The target is a DUF3263 domain-containing protein from Rhodococcus, or possibly one domain of it: MHSISPPDRALVAFAIEWAPYGGADAEDLFIRFGVQRNRFLHLLQAAMTPRPSDLGHLRNLKTTLCNDLLRAWNDTHHSEK

The starting binder is a 121-residue nanobody: QVQLQESGGGLEQPGGSLRLSCATSGVTFGTTIFGWYRQAPGKQRELVATFGLEGRTNYADFVEGRFTISRDNAKNTVYLQMNGLRPEDTAVYYCHAFDVSPDDDGDFLYWGQGTQVTVSS

Predicted starting complex, target first:
Amino acid sequence: MHSISPPDRALVAFAIEWAPYGGADAEDLFIRFGVQRNRFLHLLQAAMTPRPSDLGHLRNLKTTLCNDLLRAWNDTHHSEK
Amino acid sequence: QVQLQESGGGLEQPGGSLRLSCATSGVTFGTTIFGWYRQAPGKQRELVATFGLEGRTNYADFVEGRFTISRDNAKNTVYLQMNGLRPEDTAVYYCHAFDVSPDDDGDFLYWGQGTQVTVSS
């Protein structure tokens, strides 16, 4: 079994925390992670990419959660500035 | 071993209220963020609310101030207070926990079996 690495867990947790709002504002995102929204979403997707050694359940979990997060962060029409 | 158990769902009239509970065991609240998701038949799963590590709460736009997420560390329980219920709130509601601790051996994501909320006129 393997999970998400500790540094990537912080990134995923931030994505989850702000997901109902449609993602964090650009200022909060830059202060916390030093990146813009598009780069953050690429890092998120990389963190949630299943490893070759992941069992089927864990692969589905990572894929499903990543899709939910990307959808939530992309659903706001005003998150871009 | 971490377990999450939702309860408190049921049938309500429009405008009514329900309080969902998520009883947890084996969860370290200081390193865990919590959330509620819902899924109605034929629709995509939606994030409803989250409770972050520092106590920040976030809500989906459709909540419109009607729901409140909270936690009681002494009871190891997370709540979703749902007021002003509408038929479109009908869904299965799932409690969700994500542990950010640096322990590489542990599972990082937990969810419950869900509790049905039905709002009918």
């Amino acid at each position: 079994m393997h999970s998400i690495s500790p540094p990537d867990r912080a990134l995923v947790a931030f994505a989850i925390e702000w997901a109902p709002y449609g993602g964090a504002d650009a200022e909060d995102l830059f202060i916390r992670f030093g990146v813009q929204r598009n780069r953050f979403l690429h890092l998120l997707q990389a963190a949630m990419t299943p490893r070759p050694s992941d069992l089927g359940h864990l692969r589905n979990l990572k894929t499903t959660l990543c899709n939910d997060l990307l959808r939530a962060w992309n659903d706001t029409h005003h998150s871009e500035k | 071993q971490v377990q999450l158990q939702e309860s408190g769902g049921g049938l309500e009239q429009p405008g009514g209220s329900l309080r969902l509970s998520c009883a947890t065991s084996g969860v370290t609240f200081g390193t865990t963020i919590f959330g509620w998701y819902r899924q109605a038949p034929g629709k995509q799963r939606e994030l409803v609310a989250t409770f972050g590590l520092e106590g920040r709460t976030n809500y989906a736009d459709f909540v419109e101030g009607r729901f409140t997420i909270s936690r009681d560390n002494a009871k190891n329980t997370v709540y979703l207070q749902m007021n002003g219920l509408r038929p479109e709130d009908t869904a299965v509601y799932y409690c969700h926990a994500f542990d950010v601790s640096p322990d590489d051996d542990g599972d990082f994501l937990y969810w419950g079996q869900g509790t049905q909320v039905t709002v009918s006129s």

The site is mostly helical. One stretch of the target runs from R9 through I16 and E17 to Y21, another carries L58, L61, L65, D68 and R71, and the N-terminal loop adds H2, S3 and I4. The nanobody's CDR2 lies against target residues 16 to 21, its CDR3 reaches the N-terminus, R9 and the leucines, and its framework R45 forms a salt bridge with target D68.

All structures and binding effects here are computed predictions, not experimental findings. Numbering is sequential along each chain, with no antibody scheme. Every substitution is in the binder, and each design is compared with the baseline, the best design so far.

What does N58->K do in CDR2?

Result: The predicted effect is negative. Binder N58 hydrogen-bonds to the backbone of target E17 and rests against W18, P20 and Y21. Lysine keeps those neighbours but trades the hydrogen bond for a salt bridge with E17, while binder R56 loses touch with target W18. The charge pair apparently cannot replace the fit of the short amide.

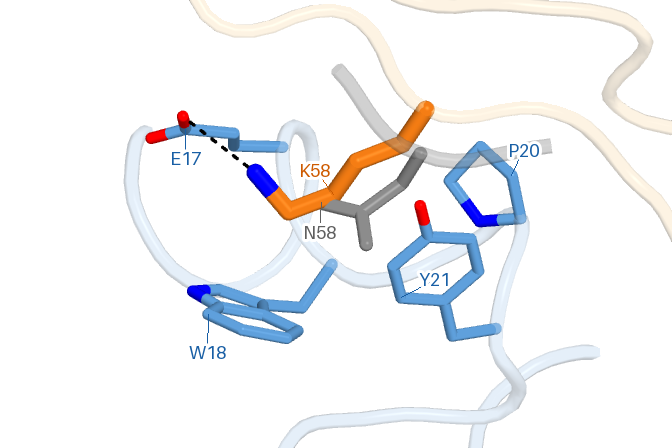
N58->K beside target E17, W18, P20 and Y21, with the old side chain gray, the new one orange and the target blue. The close-ups each come from a single predicted structure, whose polar contacts are dashed; some don't hold up in repeat predictions, and the text doesn't count them.

How does N58->H compare?

Result: It is inferior by the score. Histidine retains the bond to the target's E17 backbone and touches E17, W18 and P20, though no longer Y21. The hydrogen bond alone seems insufficient, so shape probably matters too.

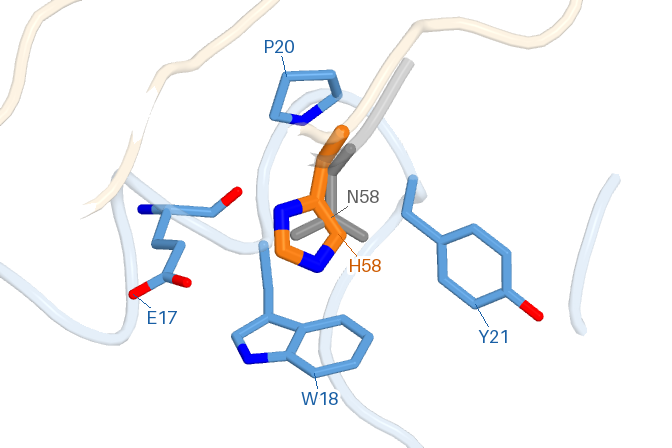
N58->H with target E17, W18, P20 and Y21.

What happens with D99->E in CDR3?

Result: This is predicted to be very harmful, and the model cannot place the binder reliably. Binder D99 only grazes target R9, so the contacts do not explain why an extra methylene costs so much.

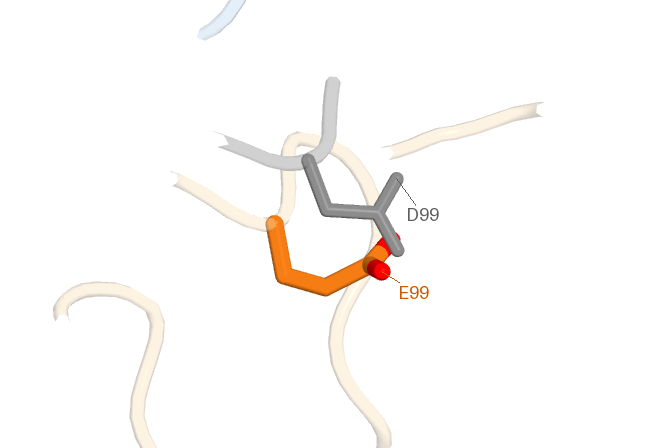
D99->E, with no target residue near enough to draw.

What about N58->K together with D104->S?

Result: The predicted effect is negative. Binder D104 skims target H2 and R9, whereas S104 makes a backbone hydrogen bond to R9. K58 again exchanges its hydrogen bond for a salt bridge with target E17, and binder R56 again leaves W18. Adding the serine does not rescue the lysine.

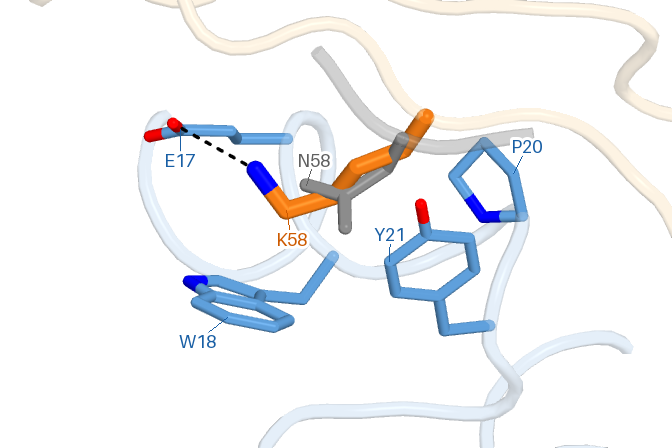
N58->K in this pair, near target E17, W18, P20 and Y21.

How do G106->T and F108->Y fare together?

Result: The pair is predicted to be harmless, with no clear gain. Binder F108 sits against target S3, I4, R9 and L58. Tyrosine hydrogen-bonds to the backbone of S3 and I4 and still touches I4 and R9, but leaves L58. Position 106 goes from brushing target M1, S3 and R9 to having no lasting contact. The gains and losses may cancel.

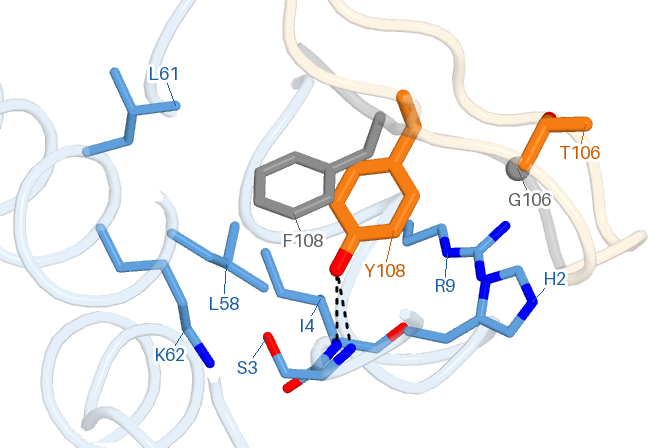
F108->Y and G106->T near target S3, I4, R9 and L58.

What follows from T50->S with G52->L?

Result: The design is far inferior by the score, with no dependable binding pose. Binder T50 nestles against target I16, E17 and P20 and hydrogen-bonds to the E17 backbone, while G52 just reaches E17. Serine removes a methyl group and leucine adds bulk where there was no side chain. Either could spoil a close fit.

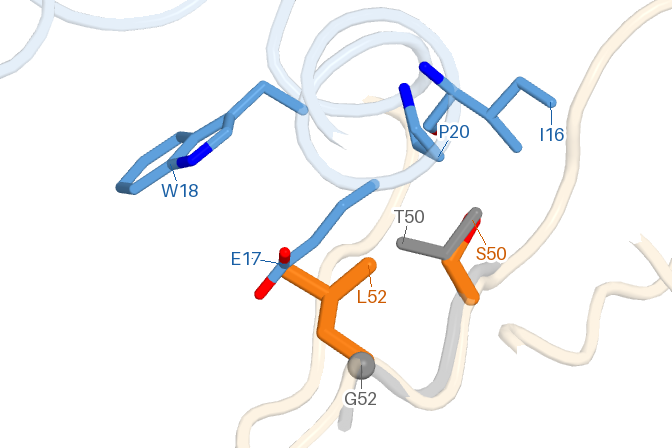
T50->S and G52->L laid onto the baseline pose, by target I16, E17, W18 and P20.

How does the site respond to N58->D and F108->E?

Result: The predicted effect is strongly negative, and the binder's placement becomes uncertain. Aspartate would put a negative charge beside target E17, and glutamate would replace an aromatic ring next to target I4 and L58. Both are plausible liabilities, but this design cannot separate them.

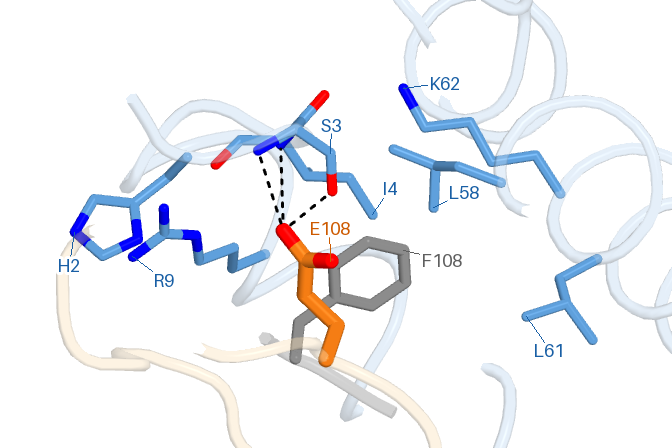
F108->E near target S3, I4, R9 and L58.

What does F108->Y do alone?

Result: It is about level with the baseline by the score. The ring stays against target S3 and I4 but gives up R9 and L58, and the hydrogen bonds seen alongside T106 are absent. Either aromatic ring seems acceptable here.

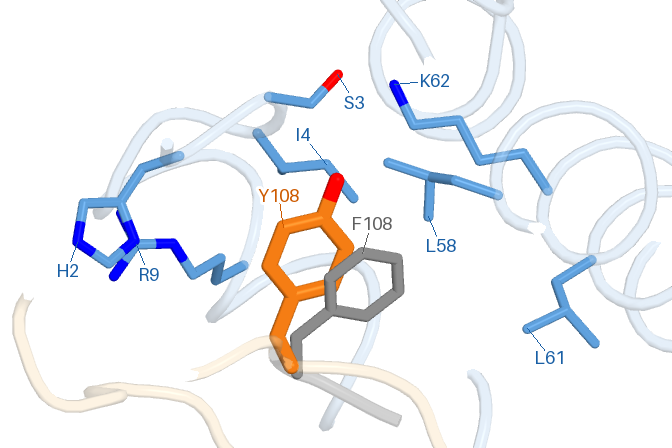
F108->Y alone, with target S3, I4, R9 and L58.

What comes of G106->N?

Result: This is predicted to be helpful, and it becomes the baseline. Asparagine only lightly meets target S3 and L58, where glycine brushed M1, S3 and R9, but other contacts change. Binder D105 gains a hydrogen bond to target H2, binder P102 moves from target P6 to R9, and binder R56 reaches target E17. Binder S101 loses its backbone bond to R9. The benefit may come from a reshaped CDR3 loop.

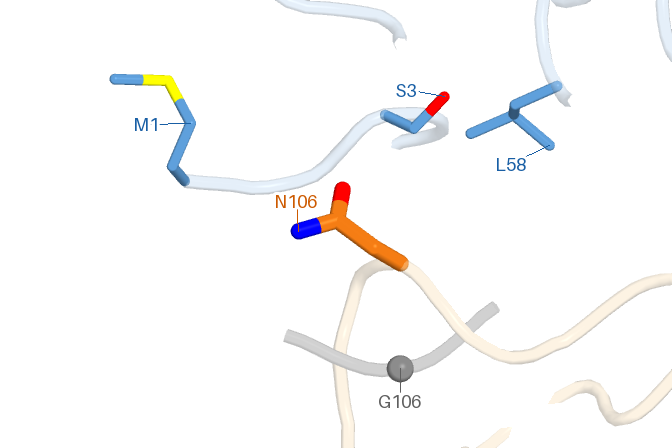
G106->N with target M1, S3 and L58, the old binder laid onto the new pose.

What is the effect of N58->W?

Result: It is predicted to be very harmful, leaving no trustworthy pose. In the baseline, binder N58 bonds to the target's E17 backbone and touches W18 and P20. A bulky indole probably cannot fit that spot.

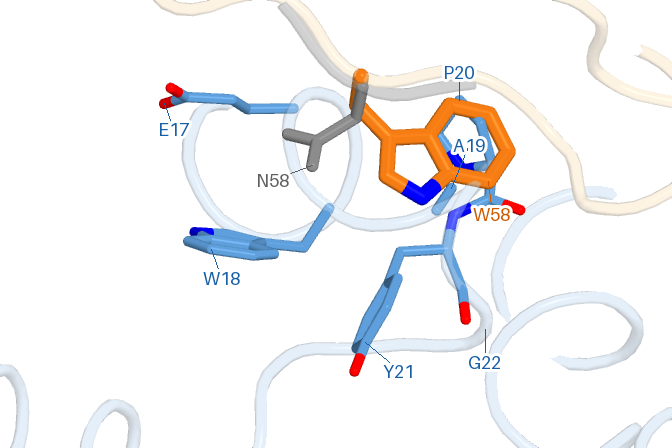
N58->W laid onto the baseline pose, among target residues E17 to G22.

How do N58->D and D105->E perform?

Result: They are far inferior by the score, and the model settles on no reliable arrangement. Aspartate lacks the amide NH2 that can donate a hydrogen bond to the target's E17 backbone, while E105 lengthens a side chain already bonded to target H2. Both designs containing D58 fare badly, although neither isolates it.

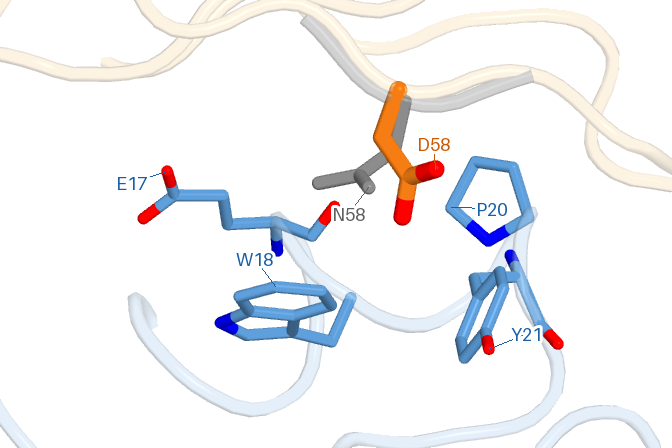
N58->D laid onto the baseline pose, by target E17, W18, P20 and Y21.

What does V100->I change?

Result: The predicted effect is neutral. Valine has only glancing contact with target R9 and A13, whereas isoleucine leans on R9 and makes a backbone hydrogen bond to it. The closer contact brings no clear advantage, so V100 stays.

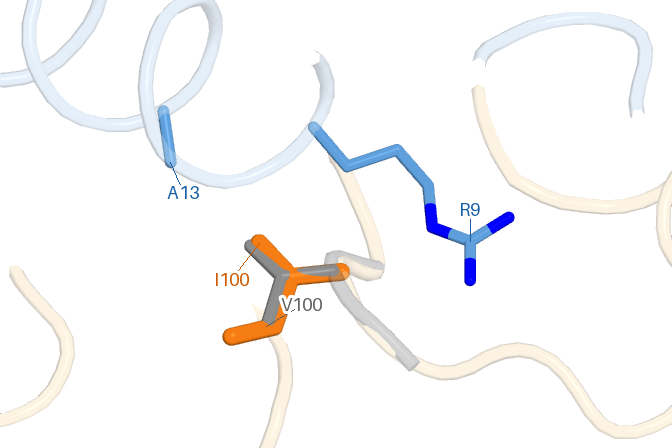
V100->I beside target R9 and A13.

What happens with T50->Y?

Result: The predicted effect is strongly negative, with no well-defined pose. Threonine fits against target I16, E17 and P20 while bonding to the E17 backbone. Tyrosine also has a hydroxyl, but carries it on a large ring that probably crowds the helix.

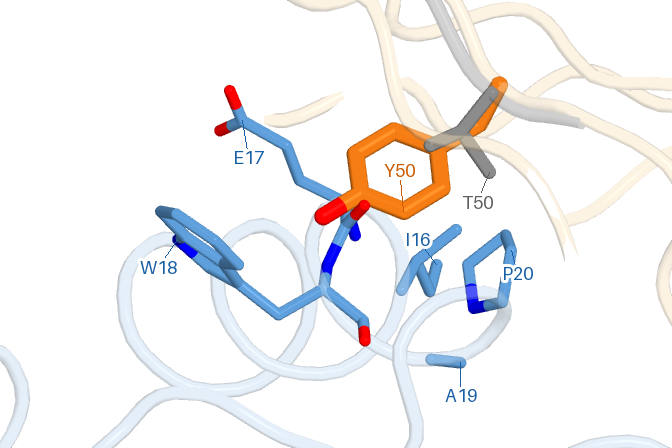
T50->Y laid onto the baseline pose, against target residues I16 to P20.

How do S101->R and L109->I fare?

Result: The design is far superior by the score and becomes the baseline. Like serine, R101 only grazes target R9. I109 keeps leucine's contacts with target L61 and L65 and adds K62. Binder F98 gains target L65 while losing A13, and binder N106 settles against target L58. This suggests a better fit along the leucine-rich helix, though neither substitution can be credited alone.

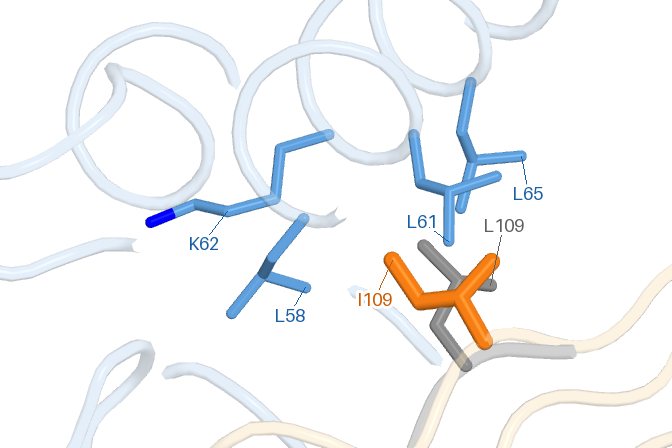
L109->I with target L58, L61, K62 and L65.

What about Y59->N with N106->V?

Result: The pair is predicted to be harmful. Position 59 stays at the fringe of target P20 and Y21, but V106 loses asparagine's hold on target L55 and L58. Binder V100 and P102 let go of target R9, and binder N58 leaves W18. Binder F98 and F108 gain target A13 and R9 respectively, apparently too little to compensate.

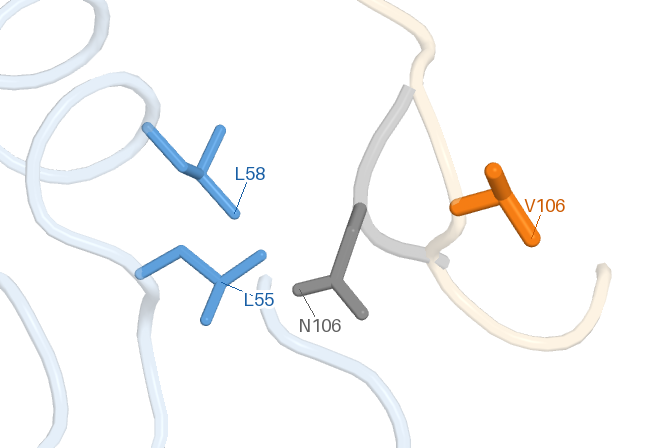
N106->V near target L55 and L58.

What do H96->V and F108->L do?

Result: The predicted effect is strongly negative, and the pose shifts. Binder H96 touches target L65, but valine makes no steady contact. L108 meets L65 in place of target S3, I4 and L58. Binder Y37, Q44 and R45 also lose contacts around target D68 and R71. One or both rings may help hold the binder in position.

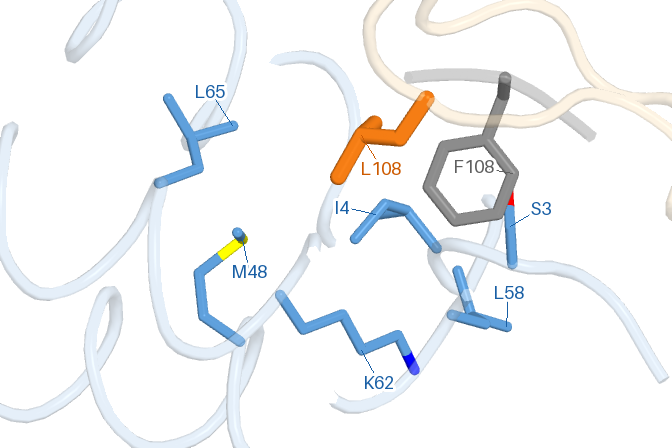
F108->L near target S3, I4, L58 and L65.

How do D99->Y and I109->F compare with the baseline?

Result: They are far inferior by the score. Y99 remains marginal to target R9, while F109 keeps target L61 and L65 but swaps K62 for I16. Binder W111 gains target L61, yet binder Y37, H96 and V100 lose their links to target D68, L65 and R9 respectively. The larger ring at 109 may disturb the fit, but D99 was sensitive on its own and its loss could be responsible.

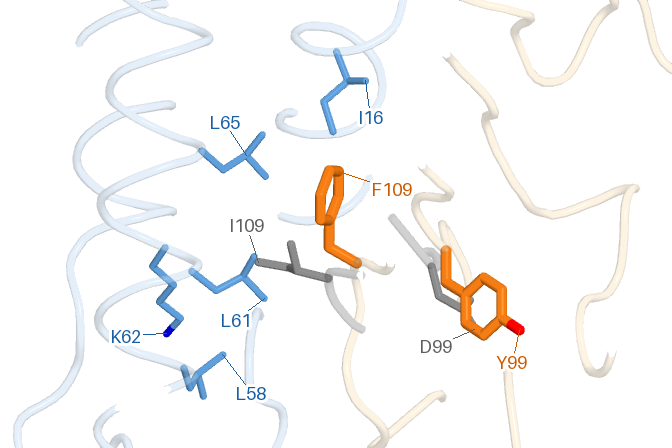
I109->F and D99->Y, with target I16, L58, L61, K62 and L65.

The best design carries G106->N, S101->R and L109->I. It is far superior to the start by the score, and its predicted interface is confident: QVQLQESGGGLEQPGGSLRLSCATSGVTFGTTIFGWYRQAPGKQRELVATFGLEGRTNYADFVEGRFTISRDNAKNTVYLQMNGLRPEDTAVYYCHAFDVRPDDDNDFIYWGQGTQVTVSS

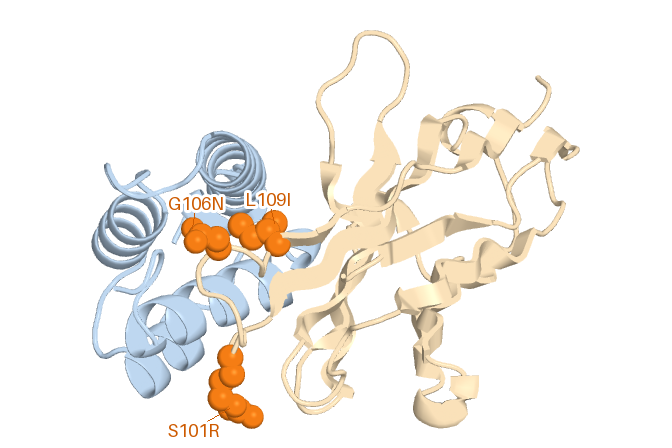
The final complex, target pale blue and binder pale orange, with substituted side chains as orange spheres.

The predictions favor compact, neutral hydrogen-bonding side chains against the target's E17 backbone, namely T50 and N58 in the binder. Along the target's leucines, they favor aliphatic I109, in a design that also has R101, with H96 and F98 against L65. They favor an aromatic ring at binder 108 for target S3 and I4, and N106 beside target L55 and L58. In the final model, binder D105 bonds to target H2 and pairs with R9, while binder R45 pairs with target D68, though R45 was never varied.

The predictions argue against large rings at binder 50 or 58, lysine or histidine at 58, and replacing D99 despite its faint contact. On evidence from paired substitutions only, they also discourage aspartate at 58, a nonaromatic residue at 108 and phenylalanine at 109.